The target is a HAT C-terminal dimerisation domain-containing protein from notothenioid fishes, and the sequence used here may be one domain of it. Its site is a largely helical surface of aromatic and aliphatic side chains, with several polar and charged residues among them.

Target sequence: MLWKCFGEDGNEVSEMYFLFLSHILKVFSDCIEALEAKSFSITSVFKVMTELKGKLERRLKDTFFGFAVNDKLKQLTPDLAKKCEADFLVFYERAKKYVSERYDFSENSFHSKVSTLRLTTAVSYGEYSDAVQACSLKDIDMDGLYEEYGMVEAILSSSEMEGCHSEERYLKLFSKAEVPLVNLRKVSAYIFSIPCSNAHTERVFSMMTSAWRN

The starting design is a 64-residue minibinder: GERFSFDQSLRALLQMIEFAEDHGLPEDEAAEAAERASELLRDRAESEDTTFSVDDIMAIFMEL

Predicted starting complex, target first:
């Protein structure tokens, strides 16, 4: 009976370990749900992956393994609790390492630049145009884009944009502008026509399974 | 709750065996447990849906 390896209370300790594994699976599952969301686009990948990394970092810093797990740790002898906690911390370090090694979080990454195309934060024309160039879009008149961006900045800052997702923001720009936004329409067509591929979902699953020692 | 595929369930059981090794389970017993875990999981897959709950996986572990 393997659960006896955890000591006299091995059945309860085994349950605690399963509660920990369930807790961390939920963290990765929430990431997968975000990647599969109806409003998801390539522009959201950086945000979603940064949130996953942050969730792992915060749990590691706070030594938070799930409320029930931390509560059960308090009921163990100090030596056993310390050993179980060490196992959980090693798991978090391994998970964090795999996420950091498999995804480029630098500010110069393609996904970081493309995230500014969401228009959910205030960005300059310079930042926006750098992202457009990173996407290698054809037939964008960059001088025309400058003019268009200058026309819409006030609309983007208005209270009507509060709570709007990226696609909704673009649709509101198109409805409110009194002129054709030819270049902004081309950018929006690009970023919302790129499907969220199963590759992103599979990459998150691969990170999860790599955190579990094979 | 969450449901796991066969491969996810097997990896969870292997991770539990690794935790047992950290608590003194000998390597040869861990290898035998891994083989038995695969067999027990396969037997349950033949008699039920191809997905497993945490409780299903825990029950298999308690038989090891």
């Amino acid at each position: 009976m393997l659960w006896k390896c955890f000591g006299e209370d091995g059945n309860e300790v085994s349950e605690m370990y399963f509660l920990f594994l369930s807790h961390i699976l939920k963290v990765f599952s929430d990431c997968i749900e975000a990647l599969e969301a109806k409003s998801f686009s390539i522009t959201s990948v950086f945000k979603v992956m940064t949130e996953l990394k942050g969730k792992l970092e915060r749990r590691l810093k706070d030594t938070f393994f799930g409320f029930a797990v931390n509560d059960k740790l308090k009921q163990l002898t100090p030596d056993l609790a310390k050993k179980c906690e060490a196992d959980f911390l090693v798991f978090y370090e391994r998970a964090k390492k795999y996420v950091s090694e498999r995804y480029d979080f630098s500010e110069n990454s393609f996904h970081s630049k493309v995230s500014t195309l969401r228009l959910t934060t205030a960005v300059s024309y310079g930042e926006y145009s750098d992202a457009v160039q990173a996407c290698s879009l054809k037939d964008i008149d960059m001088d025309g884009l400058y003019e268009e961006y200058g026309m819409v900045e006030a609309i983007l800052s208005s209270s009507e944009m509060e709570g709007c997702h990226s696609e909704e923001r673009y649709l509101k720009l198109f409805s409110k502008a009194e002129v054709p936004l030819v270049n902004l329409r081309k950018v929006s067509a690009y970023i919302f026509s790129i499907p969220c591929s199963n590759a992103h979902t599979e990459r998150v699953f691969s990170m999860m399974t790599s955190a579990w020692r094979n | 709750g969450e449901r796991f595929s066969f491969d996810q369930s097997l990896r969870a059981l292997l991770q539990m065996i690794e935790f047992a090794e950290d608590h003194g389970l000998p390597e040869d017993e861990a290898a035998e447990a891994a083989e038995r875990a695969s067999e027990l999981l396969r037997d349950r897959a033949e008699s039920e849906d191809t997905t497993f709950s945490v409780d299903d996986i825990m029950a298999i572990f308690m038989e090891l």

All structures and binding effects described here are computed, not measured. Each mutant carries substitutions in the binder and is compared with the parent sequence, meaning the best design up to that point.

Consider leucine in place of Glu18, in helix 1, with valine in place of Ile57, in helix 3. Predicted affinity is about level with that of the parent sequence. Position 18 trades a salt bridge with target Arg94 for contact with target Arg213, while the smaller valine still reaches target Phe18. The salt bridge looks dispensable, but neither substitution is kept.

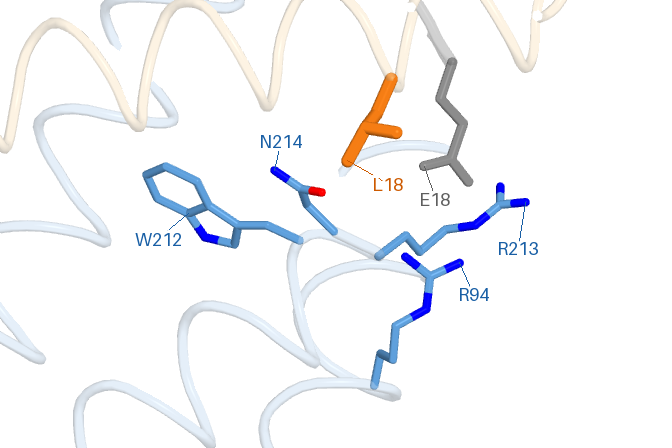
Leucine (orange) in place of Glu18 (gray), with target Arg94, Trp212 and Arg213 (blue). In every panel, a dashed line is a polar contact in that particular model; some don't hold up in repeat predictions, and the text doesn't count them.

It would seem that aspartate in place of Phe19 leaves predicted affinity lower. The phenylalanine, in helix 1, lies against target Phe6, Tyr17 and Asp87. The mutant cannot be placed reliably on the target, but a short carboxylate is presumably ill suited to two aromatic rings and another acid. Phe19 stays.

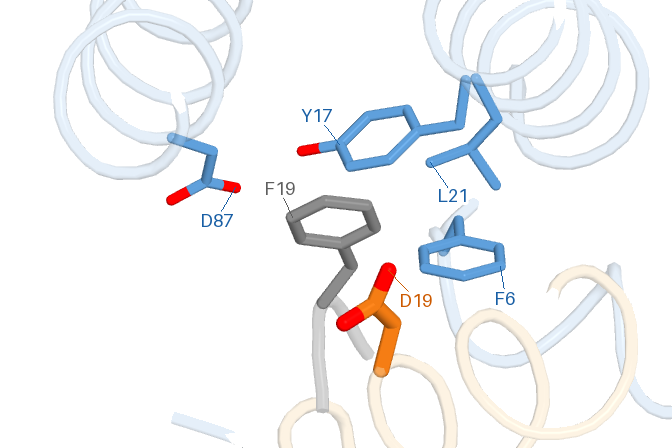
Aspartate in place of Phe19, with target Phe6, Tyr17, Leu21 and Asp87.

Asparagine in place of Asp22, in helix 1, is predicted to make a far better binder. The aspartate has a backbone hydrogen bond with target Lys83 but holds its negative charge near target Asp87. The neutral amide hydrogen-bonds to Asp87 instead. Turning repulsion into attraction probably explains the gain, although the binder also shifts on the target. Asn22 enters the parent sequence.

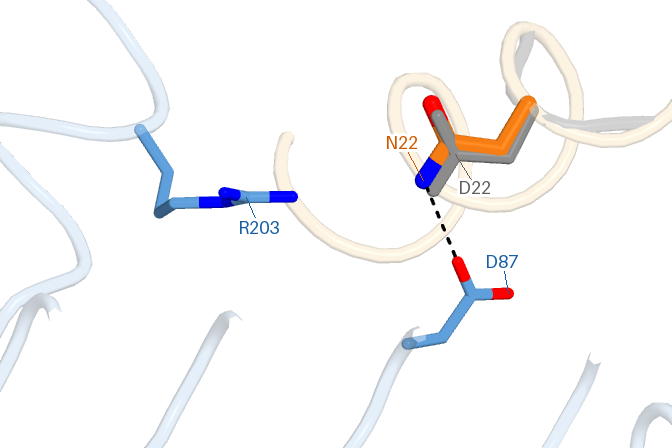
Asparagine in place of Asp22, with target Asp87 and Arg203 and the old binder laid onto the new pose.

With alanine in place of Glu21 and asparagine in place of Glu27, the modelled interface is plausibly as stable as before. These positions, in helices 1 and 2, make no lasting contact with the target in either form. The binder shifts and its Met16 leaves target Phe6, at no evident net cost. Both glutamates remain.

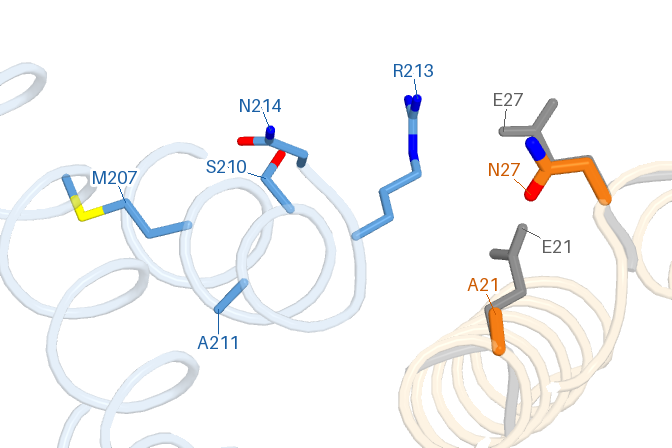
Alanine in place of Glu21 and asparagine in place of Glu27, with target Met207, Ser210 and Arg213.

Take isoleucine in place of Arg11, in helix 1. Computed affinity is essentially unmoved. In the current parent sequence, the arginine hydrogen-bonds to target Thr201; the isoleucine, in a shifted pose, rests against target Thr209 and Trp212. Modest nonpolar contact seems to offset the lost bond, and the substitution is set aside.

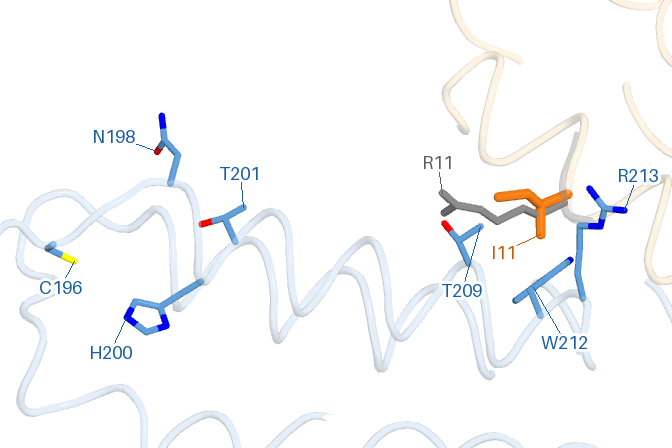
Isoleucine in place of Arg11, with target Thr201, Thr209 and Trp212.

Methionine in place of Ile17 appears to leave predicted affinity far lower. This helix 1 isoleucine only grazes target Leu2, and the mutant has no dependable bound arrangement, so the contacts do not explain the loss. Ile17 may support the binder's own fold, and it is retained.

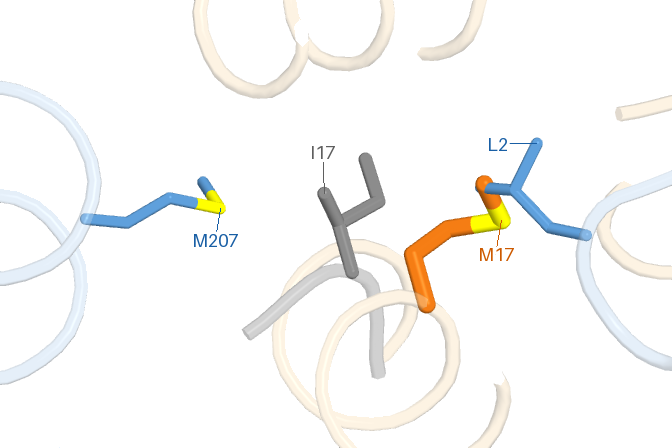
Methionine in place of Ile17, laid onto the parent's pose, with target Leu2 and Met207.

Tryptophan in place of Arg11 probably makes a better binder, according to the prediction. The hydrogen bond to target Thr201 gives way to packing against target Leu21, Leu25, Phe91, Met208 and Thr209, plus a hydrogen bond to the Met208 backbone. The binder moves, bringing its Asp7 against target Phe205 and its Ala20 against target Cys5. A broad ring likely covers this hydrophobic patch as arginine and isoleucine cannot. Trp11 is carried forward.

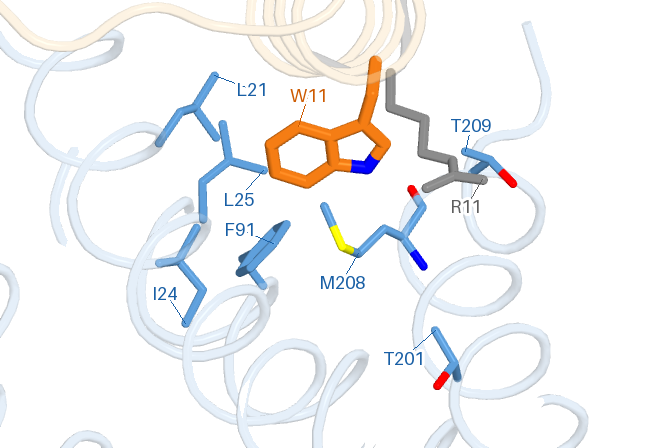
Tryptophan in place of Arg11, with target Leu21, Leu25, Phe91, Thr201 and Met208.

With tyrosine in place of Trp11, the interface is expected to be about as stable. Tyrosine meets target Phe91 and Trp212 but lacks the bond to Met208, and binder Asp7 leaves target Phe205. This suggests that an aromatic ring matters more than that particular hydrogen bond. The parent sequence keeps tryptophan.

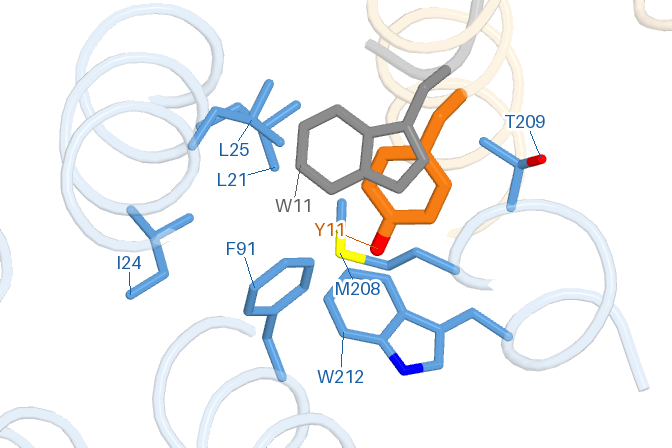
Tyrosine in place of Trp11, with target Phe91, Met208 and Trp212.

Consider glutamine in place of Glu18. Predicted affinity is neither clearly raised nor lowered. The salt bridge to target Arg94 disappears, and glutamine merely brushes target Trp212. Charge pairs often gain little over their interactions with water, which may be the case here. Glu18 stays.

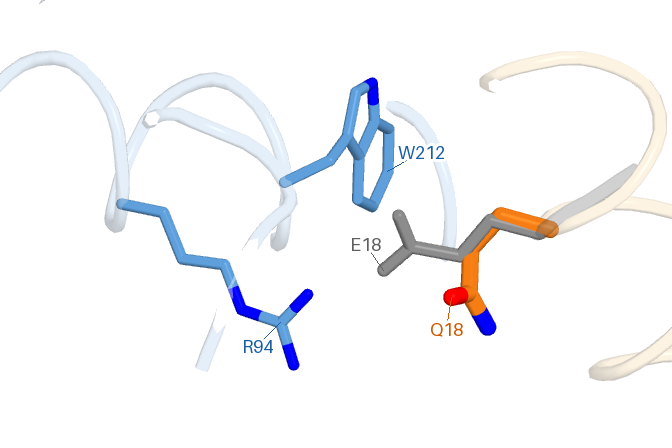
Glutamine in place of Glu18, with target Arg94 and Trp212.

It would seem that glutamate in place of Met58, in helix 3, leaves computed affinity about where it was. Both side chains lie against target Glu15 and Phe18. Glutamate brings a like charge near Glu15, and binder Ala20 loses target Cys5, so the contacts do not explain the tolerance. Methionine is retained.

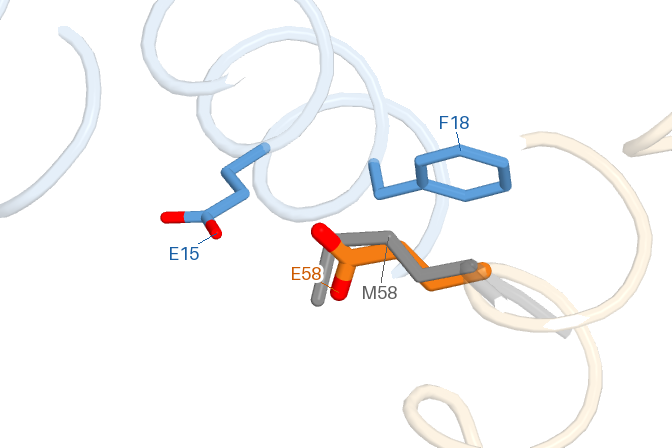
Glutamate in place of Met58, with target Glu15 and Phe18.

Leucine in place of His23, in helix 1, is predicted to make a worse binder. Histidine touches target Cys5, Phe6 and Lys83 and hydrogen-bonds to target Tyr17 and Asp87; leucine keeps only Cys5 and Phe6. Binder Trp11 and Asn22 also lose their hydrogen bonds. A branched aliphatic side chain may span this spot less well than a flat ring, and His23 stays.

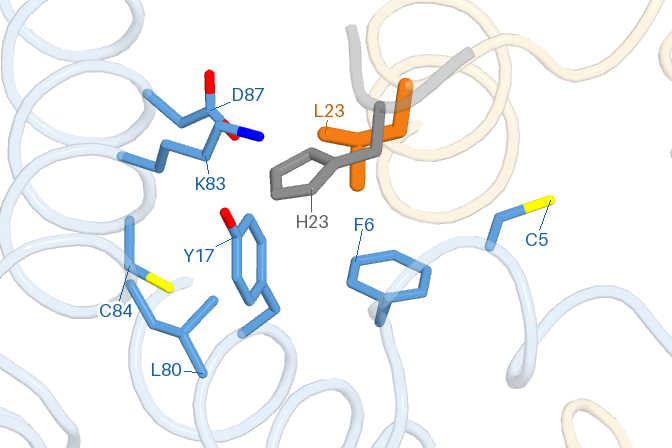
Leucine in place of His23, with target Cys5, Phe6, Tyr17, Lys83 and Asp87.

With methionine in place of Ala12 and arginine in place of Met62, the modelled interface is plausibly more stable. In helix 1, alanine scarcely reaches target Leu21, whereas methionine lies across target Phe18, Leu21 and Leu25. In helix 3, arginine preserves contact with target Trp3 and Asn11 and adds a hydrogen bond to the latter. Binder Gln8 loses its bond to target Ser29. Either substitution or both could supply the gain, and both join the parent sequence.

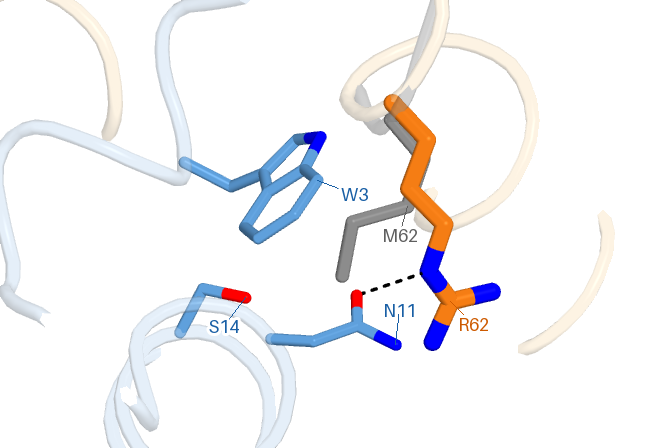
Arginine in place of Met62, with target Trp3, Asn11 and Ser14.

Take methionine in place of Phe19. Predicted affinity is greatly lowered. The ring now contacts target Phe6, Tyr17, Phe20, Leu21 and Asp87, and methionine misses the last two. Together with the aspartate mutant, this suggests a need for aromatic shape and bulk as well as hydrophobicity. Phe19 is kept.

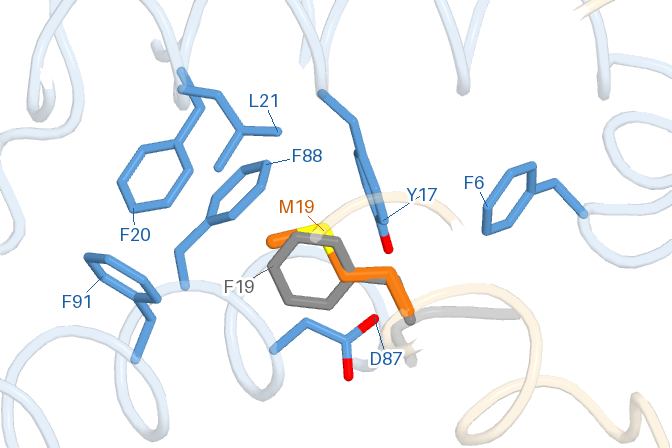
Methionine in place of Phe19, with target Phe6, Tyr17, Phe20, Leu21 and Asp87.

Glutamine in place of Leu14, with proline in place of Glu18, seems to leave predicted affinity much the same. These helix 1 positions give up a glancing contact with target Arg213 and the salt bridge to target Arg94. Proline usually strains a helix, but new contacts, such as binder Leu13 with target Phe18, may compensate. Neither substitution is adopted.

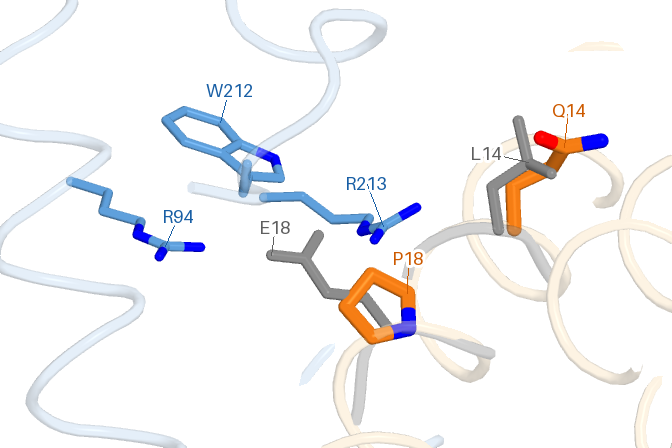
Glutamine in place of Leu14 and proline in place of Glu18, with target Arg94, Trp212 and Arg213.

Phenylalanine in place of His23 is probably neutral for computed binding. Both hydrogen bonds vanish, but the new ring rests against target Cys5, Phe6, Tyr17, Leu80 and Lys83. Wider packing may repay the lost bonds in a way that leucine cannot. Histidine remains in the parent sequence.

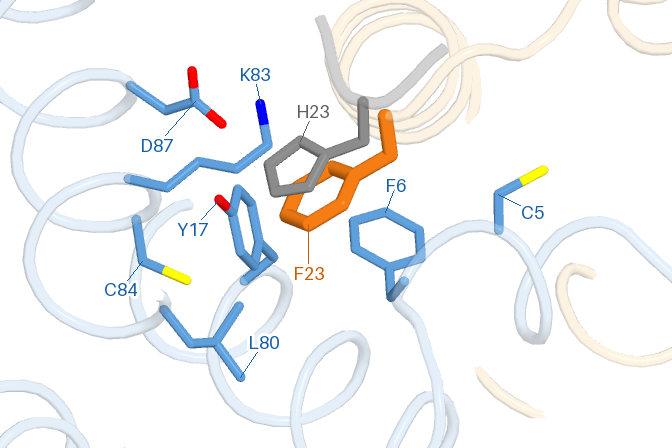
Phenylalanine in place of His23, with target Cys5, Phe6, Tyr17, Leu80 and Lys83.

With leucine in place of Met12, the modelled interface is plausibly less stable. Leucine holds target Leu21 and Leu25 but falls short of target Phe18, and binder Arg62 loses target Trp3. Methionine's longer, flexible chain seems the better fit, and it stays.

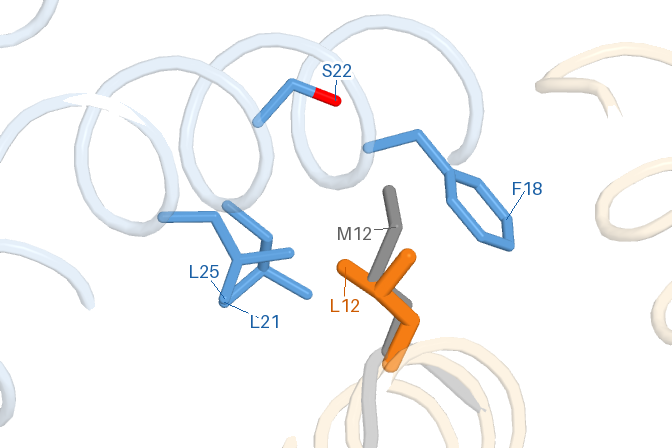
Leucine in place of Met12, with target Phe18, Leu21, Ser22 and Leu25.

Consider tryptophan in place of Ile17. Predicted affinity falls sharply. Tryptophan makes fuller contact with target Leu2, but binder Ala33 loses that residue, and binder Ala20 and Leu25 lose target Cys5. As with methionine here, the substitution may disturb packing within the binder that depends on isoleucine's shape. Ile17 is retained.

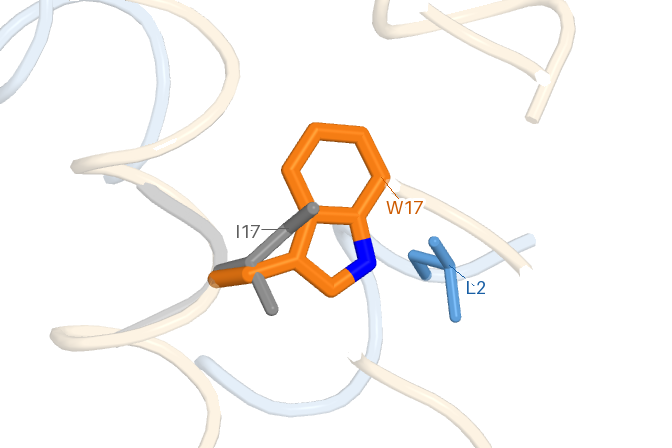
Tryptophan in place of Ile17, with target Leu2.

The best design overall carries Trp11, Met12, Asn22 and Arg62. Its interface is modelled with confidence, and it is predicted to bind far better than the starting design.

Final sequence: GERFSFDQSLWMLLQMIEFAENHGLPEDEAAEAAERASELLRDRAESEDTTFSVDDIMAIFREL

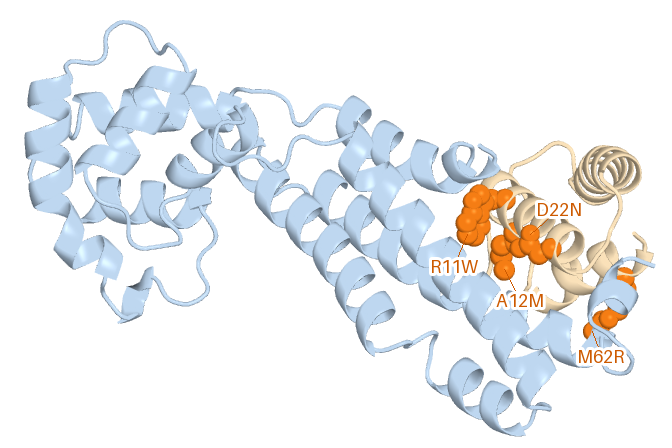
The final complex, with the target pale blue, the binder pale orange and side chains that differ from the start as orange spheres.

The predictions favor a binder whose helix 1 presents a broad hydrophobic face. That means tryptophan or tyrosine at position 11 against target Phe91, methionine at 12 across target Phe18, Leu21 and Leu25, and phenylalanine at 19 against target Phe6 and Tyr17. Near target Asp87, they favor a neutral amide at binder position 22 and a ring, histidine or phenylalanine, at 23. Binder Met16 and Phe61 also pack extensively, though neither is varied, and Arg62 is supported only in combination with Met12. Binder positions 14, 18, 21, 27, 57 and 58 tolerate the substitutions tried. The predictions argue against acids at 19 or 22, methionine at 19, leucine at 12 or 23, and methionine or tryptophan in place of Ile17, however little that isoleucine touches the target.